# Shaping a minibinder against a DNA repair methyltransferase

How does a small helical protein grip a surface that offers few large side chains to hold? This site on methylated-DNA--protein-cysteine methyltransferase combines a glycine-rich loop with a helical face bearing small, polar and charged residues. Any backbone or polar group that a binder covers must give up its hydrogen bonds to water.

Target sequence: MSSAFPYHLFETPLGWIGIAWSERGLSRVQLPERDRAATERRLVATLPRAQAAHPAEQSAEQLPAAIAEAVAAIRRYAAGETVDFTDIAVDLGDADDFRLAIYDAARGLGFGETVTYGELAARAGHAGLARETGQALGQNPVPIVVPCHRILAAGGKIGGFSAPGGSVTKERLLNLEGVQVGPPPSAQGSFAF

Starting minibinder, 83 residues: MRRGGLRLRNNREANEFMRFFVRQLRRRGDPDADEYEERHRQFRREFGEDDDDPDAEAVVFHRHAGNPLFDRYLEEFLRRLRR

Structure prediction before any mutation:
């Protein structure tokens, strides 16, 4: 692959989502920004740069079959369907062994399933490393497919929030999955979602 | 593993760091300042100022580690706090 860093944008009920990939699988998922152009700009900013190579937007007809399947799965998920992403190939690049272990453990969480940071760390073979687990989740290049939104703080606290820019929140993804989060409402109607 | 030297020891330090981080983004004119201020407001709602929650540090890292300025400002904050 000499001259292109392929990417694609598609609309979903959550908004415009962007993806990038390599021969090994998805390398980026860009959660929706304000509009298509903003989503594209943020995605493109993450892509590798080489003097003789540049980002290259692909149409739906240009997608490799495995990538088209990933797009279809993400569309179904965004529409509220229960979707299993474990068979979607990802390319996590030069992530270190710790990050890979955390993402692998996170991918073991199904639709609507959540764990705490400490529980995830333990499942990954790294008990006691909750802070480092949070760091790895904050660096996740493929949200949704590596479901960093399914990791909560203890007591049902929503915890970390992986997508700056505001249109899709962790709470929104959890609500899509039927998971209620946040502190319970007070006895007097100061409740807010 | 030597990445764990300096820490946010409790919710109070986590809240002070997040205020510091927003302040640095605003000083730079960074367009993400409003978003990080909202992240801090949500954190205060769930964790409070004075509680001591073992997950607080993990949440700060989860919310900030994707920002390229995080490591720089965390280190700067902790050096000022601890000298």

Each candidate adds one or more substitutions to the running best binder and is compared with it. All structures and outcomes here are computed predictions, and none has been checked by experiment.

## Helix 3 and the glycine-rich loop

With R63Y, in binder helix 3, predicted affinity increases. Arg63 hydrogen-bonds to the backbone of target Gly159 and lies against Gly160 and Phe161. Tyr63 bonds instead to the backbone of target Ile158 and rests against Ile158, Gly160 and Lys170. A flat ring tipped with a hydroxyl plausibly suits this exposed backbone, although the binder also shifts, bringing its Gln42 onto the loop. This candidate becomes the running best.

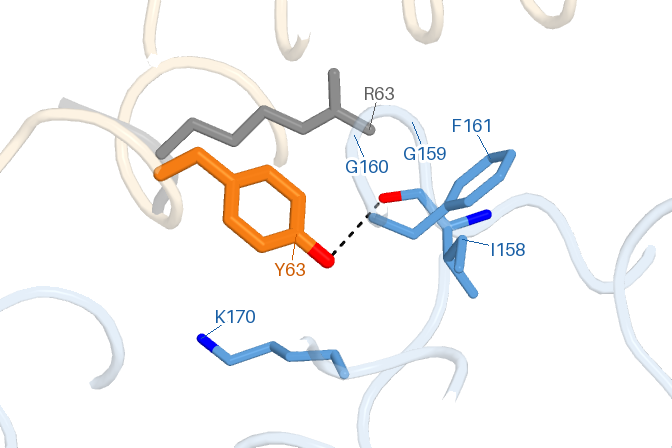
R63Y beside target Ile158, Gly160 and Lys170, with the old side chain gray, the new one orange and target residues blue. The close-ups each come from a single predicted structure, whose polar contacts are dashed; the description keeps to bonds found in a majority of the models.

Combining G5Q, D55E and A58E is computed to be highly unfavorable. Binder Gly5, in a loop, has no lasting target contact. In helix 3, Asp55 bonds to the backbone of target Ala154, and binder Ala58 nestles against target Tyr117 and Ala130. The candidate cannot be placed reliably on the target. Longer acidic side chains may fit poorly here, but their effects cannot be separated.

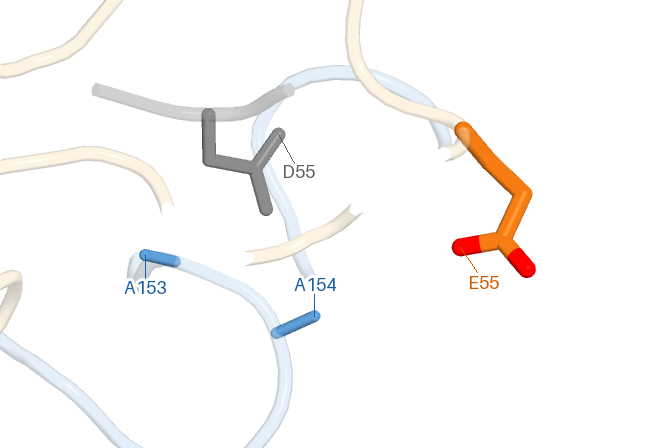
D55E near target Ala153 and Ala154, overlaid on the earlier design's pose.

## Helix 2 along the target loop

R45Y, in helix 2, is expected to give a much weaker binder. Arg45 only grazes target Phe161, and Tyr45 finds no regular partner. The binder moves, losing the salt bridge from its Asp32 to target Arg42 and the hydrogen bond from its Glu46 to the backbone of target Ile158. A residue with little direct contact may still influence how its helix sits.

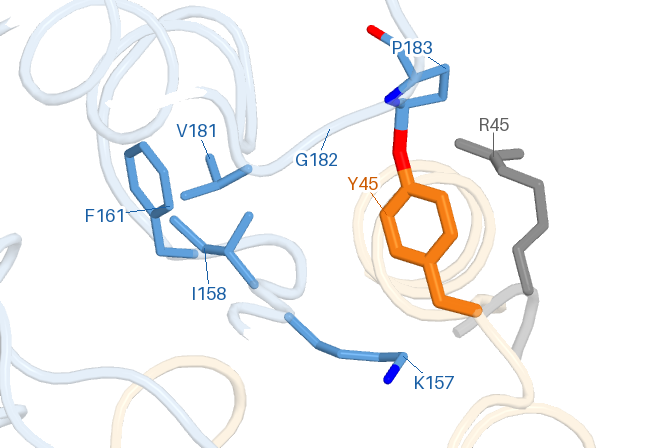
R45Y with target Lys157, Ile158 and Phe161.

Predicted affinity is essentially unchanged by G4D, R39L and E46N together. Binder Asp4 loses glycine's faint contact with target Arg131, and binder Leu39, like the arginine before it, only skims the target loop. The shorter Asn46 keeps glutamate's hydrogen bond to the backbone of target Ile158, loses the one to Gly159 and adds a backbone-mediated bond with Lys157. These exchanges may roughly cancel, and they are not kept.

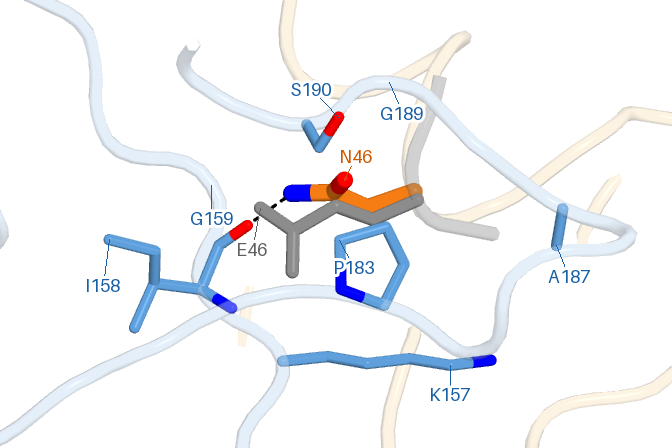
E46N beside target Lys157, Ile158 and Gly159.

## Helix 3 against the helical face

A58M sharply lowers predicted affinity. Methionine touches the same target residues as alanine, Tyr117 and Ala130, but binder His62 loses its backbone hydrogen bond to target Gly134 and binder Tyr63 leaves target Lys170. The likely explanation is that a space suited to a methyl group accepts more bulk only at the expense of neighboring contacts.

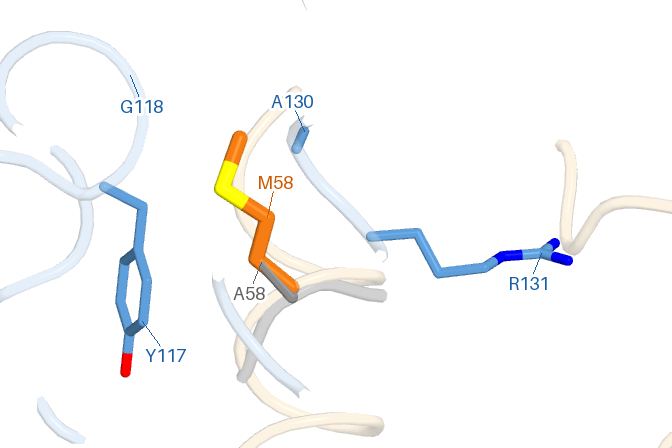
A58M beside target Tyr117 and Ala130.

A65G is predicted to destabilize the complex severely. Binder Ala65 rests against target Gln135, and with glycine no dependable binding arrangement emerges. Removing the methyl group both takes away contact surface and loosens the helical backbone, and either could contribute.

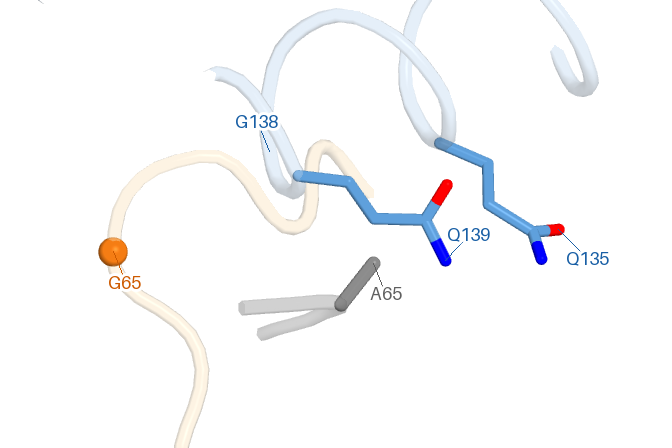
A65G near target Gln135, Gly138 and Gln139, overlaid on the earlier design's pose.

For L6Y, R7L and Y63S, predicted affinity is far lower. In the running best, loop residues Leu6 and Arg7 both meet target Arg131, the former through a backbone hydrogen bond. The new complex is too uncertain to read for contacts. Serine probably cannot cover the target loop as Tyr63 does, but the other substitutions may share the blame.

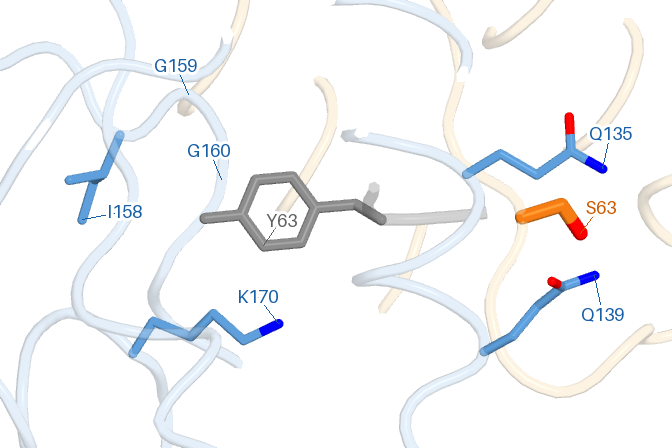
Y63S near target Ile158, Gly160 and Lys170, overlaid on the earlier design's pose.

Predicted affinity decreases with E57D in helix 3. Both acids lie against target Arg131, while elsewhere binder Gln42 loses target Phe161 and binder Glu46 gains target Ile158. Aspartate keeps the charge with less reach, which may matter, though the contacts offer no clear explanation.

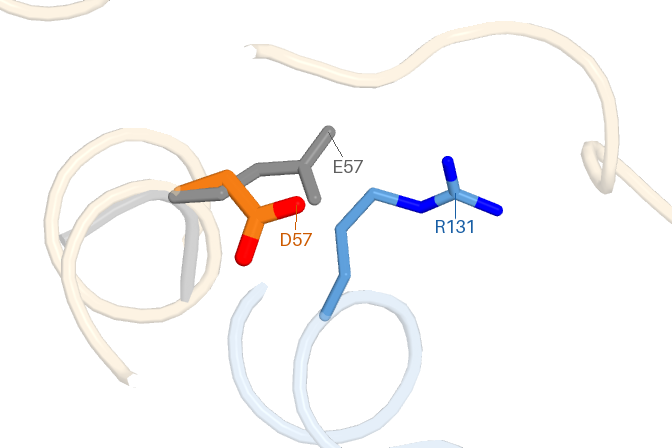
E57D beside target Arg131.

## Across both helices and the binder's loops

The candidate carrying G4R, F47W and A65I is expected to be a far weaker binder. Beforehand, binder Gly4 brushes target Arg131, binder Phe47 covers target Ala153, Lys157 and Gly159, and binder Ala65 meets target Gln135. Afterward, the model settles on no trustworthy placement. Every substitution adds bulk, so crowding is plausible but cannot be located.

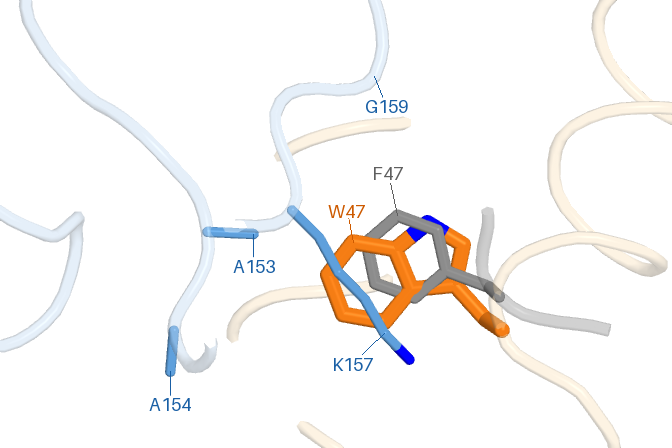
F47W with target Ala153, Lys157 and Gly159.

Together, F43Y, E46N and G66Q are computed to be about neutral. Tyr43 loses phenylalanine's contact with target Gly159, and binder Asn46 gives up glutamate's hydrogen bonds to the loop. Just past helix 3, Gln66 still bonds to the backbone of target Gly138 and also reaches Ser162. The binder shifts and its Glu35 pairs with target Arg42, perhaps offsetting the losses. The running best still carries only R63Y.

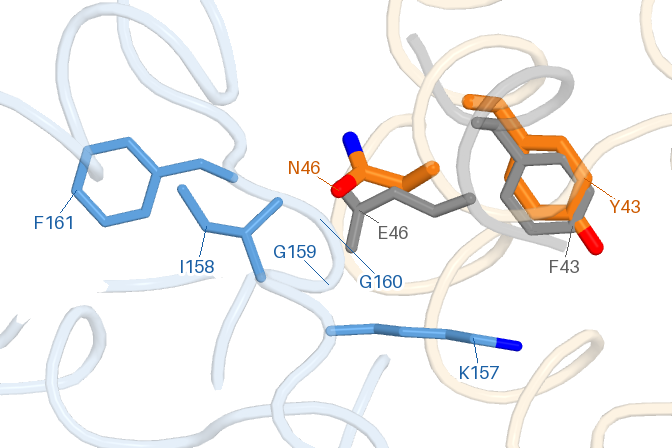
E46N and F43Y along target Lys157 to Phe161.

Predicted affinity falls steeply with R7W, E46S and A58Y. These replace binder residues that meet target Arg131, the loop backbone and Tyr117, respectively, and no credible bound structure results. Tyrosine at binder position 58 may crowd the interface as methionine appears to, although this candidate does not isolate that effect.

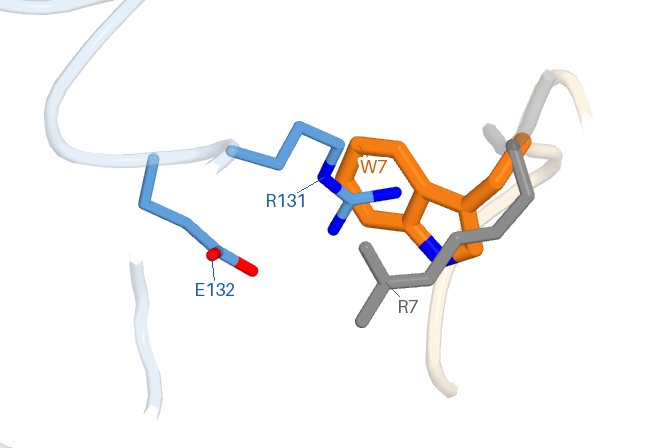
R7W near target Arg131 and Glu132, overlaid on the earlier design's pose.

The combination of G5E, D55N and F61G is predicted to destabilize the complex. Binder position 5 stays out of contact. Asn55 gains target Tyr117 but lacks aspartate's hydrogen bond to target Ala154. Binder Phe61 lies across target Arg131 and Gln135, whereas glycine hardly reaches that helix. The lost ring and hydrogen bond could both count, as could an accompanying shift of the binder.

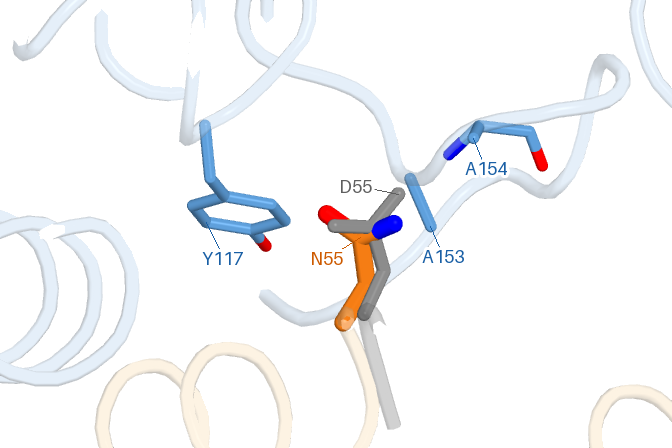
D55N beside target Tyr117, Ala153 and Ala154.

G4A, F43W and F61I are computed to be strongly unfavorable as a set. Binder Ala4 makes only a glancing contact, and Trp43 trades phenylalanine's packing against target Gly159 for a hydrogen bond to its backbone. Binder Ile61 merely skims the surface that phenylalanine covers. The binder repositions and its Leu6 and His62 lose backbone hydrogen bonds, suggesting that the new shapes fit poorly despite remaining hydrophobic.

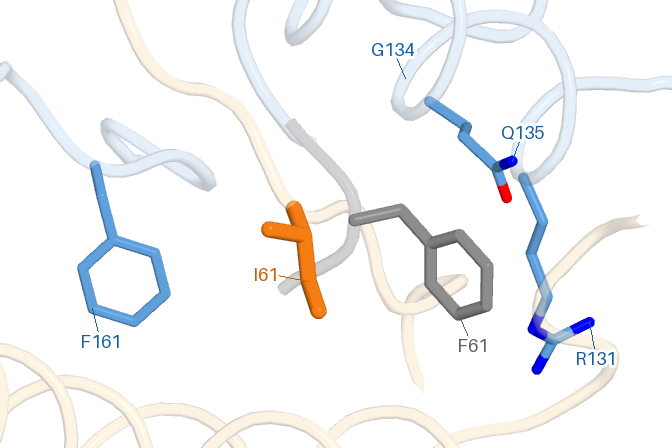
F61I with target Arg131, Gly134 and Gln135.

With R45F, V59L and G66Q, predicted affinity is lower. Binder Phe45 reaches target Pro183, and Leu59 adds target Ile158 to valine's contacts with Tyr117 and Gly159. Binder Gln66 bonds to the backbone of target Asn140 as well as Gly138. These added contacts do not explain the decline, a reminder that touching more of a target need not mean fitting it better.

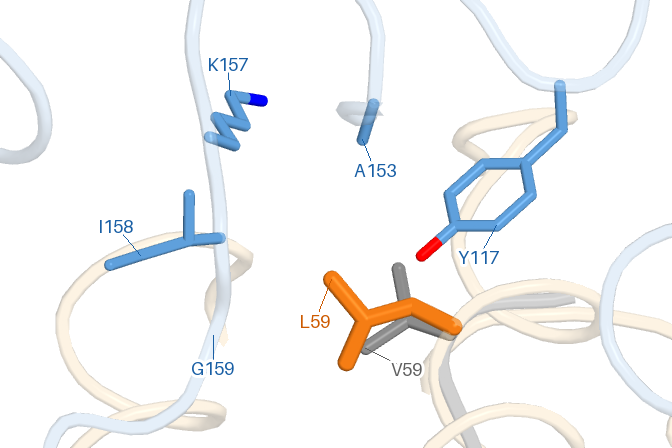
V59L beside target Tyr117, Ile158 and Gly159.

## The charged edge and the center of the site

E35R, H64F and N67H together are predicted to stabilize the complex. In helix 2, Glu35 touches target Ala163, whereas Arg35 forms a salt bridge with target Glu33, despite lying near the like-charged target Arg42. Binder positions 64 and 67 have no persistent target contact before or after. The binder shifts, and its Arg39 and Gln42 gain hydrogen bonds to the backbones of target Ser162 and Gly165, respectively. This polar network may explain the gain, but no single substitution can be credited. All three enter the running best.

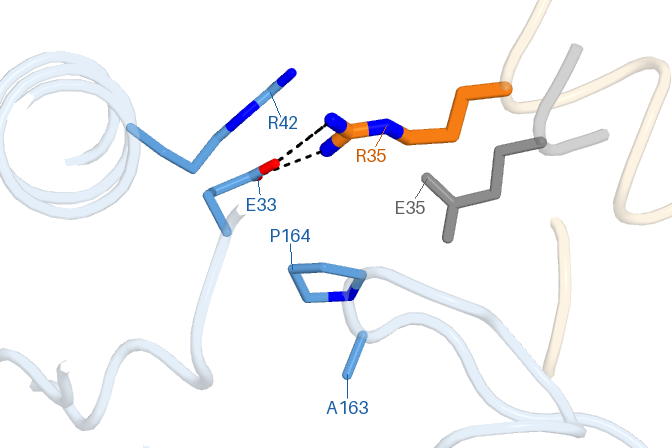
E35R with target Glu33, Arg42 and Ala163.

V59M is expected to make a weaker binder. Valine in helix 3 touches target Tyr117 and Gly159, while methionine exchanges Tyr117 for Gly160. Nearby, binder Tyr63 loses its hold on target Gly159 and Ser167. A compact side chain seems to fit best, consistent with the earlier candidate containing Leu59.

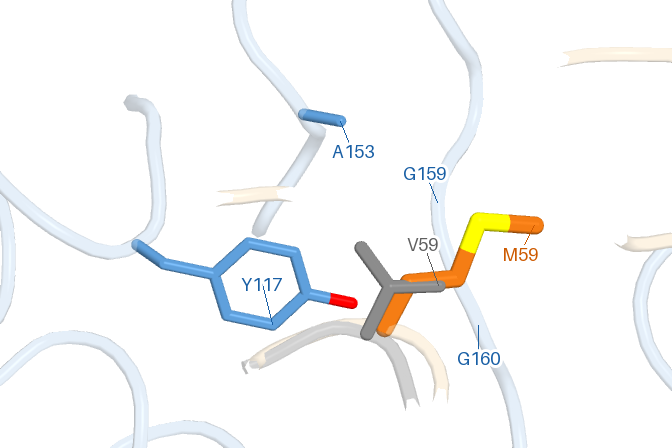
V59M among target Tyr117, Gly159 and Gly160.

Predicted affinity decreases greatly with Q42Y, H62V and A65T. In the running best, Gln42 hydrogen-bonds to target Gly165 and Ser167, and binder Ala65 touches target Gln135. Binder His62 bonds to target Tyr117, Gly134 and Gly160 while lying against Leu137, Cys148 and Phe161. The candidate has no convincing docked position. Valine cannot supply histidine's side-chain hydrogen bonds, a plausible cause that cannot be separated from the other changes.

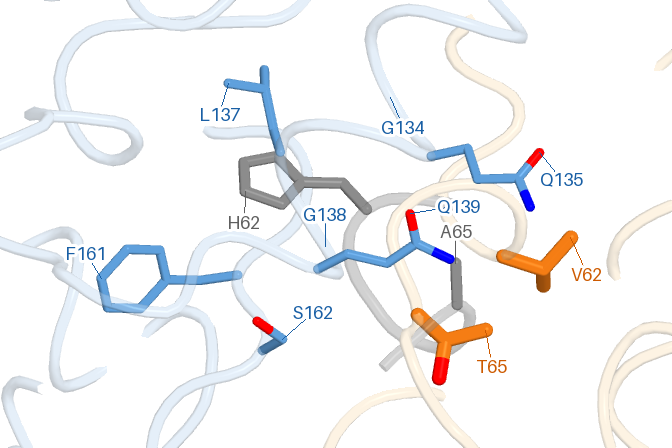
H62V and A65T near target Gly134, Gln135 and Leu137, overlaid on the earlier design's pose.

E46R leaves predicted affinity about where it is. Arginine retains the backbone-mediated bond with target Lys157 but loses glutamate's bonds to Ile158 and Gly159, and binder Tyr63 also loses target Gly159. Why these losses cost so little is unclear. The substitution is not carried forward.

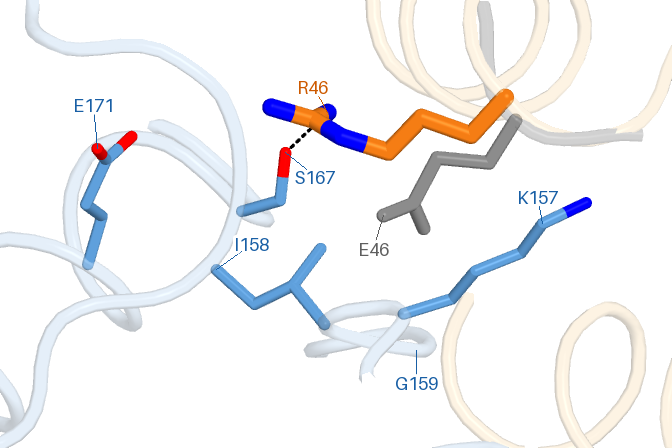
E46R beside target Lys157, Ile158 and Gly159.

## The interface as a whole

The overall best design carries E35R, R63Y, H64F and N67H. Its predicted affinity is far higher than that of the starting design, and its interface is modelled with confidence.

Final sequence: MRRGGLRLRNNREANEFMRFFVRQLRRRGDPDADRYEERHRQFRREFGEDDDDPDAEAVVFHYFAGHPLFDRYLEEFLRRLRR

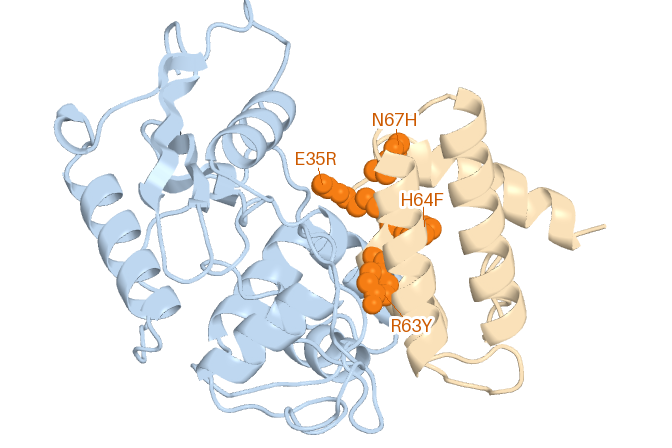
The final complex, with the target pale blue, the binder pale orange and side chains that differ from the start as orange spheres.

The predictions favor a closely fitted helix 3 at the heart of the interface. Single substitutions support tyrosine at binder position 63 against the glycine-rich loop, alanine at 58 and 65, compact valine at 59, and glutamate over aspartate at 57 beside target Arg131. Binder Phe61 and the hydrogen-bonding His62 also appear worth keeping, though that evidence comes from contacts and combined substitutions.

Along binder helix 2, the favored arrangement is polar, with Arg35 facing target Glu33 and binder Arg39 and Gln42 bonding to the target backbone. It arises together with binder Phe64 and His67, whose contributions are unknown. Binder position 46 tolerates even a charge reversal, while position 45 prefers arginine to tyrosine. Above all, the predictions argue against enlarging the binder's small residues at 58 and 59, placing glycine at 65, or assuming that extra contacts make a better fit.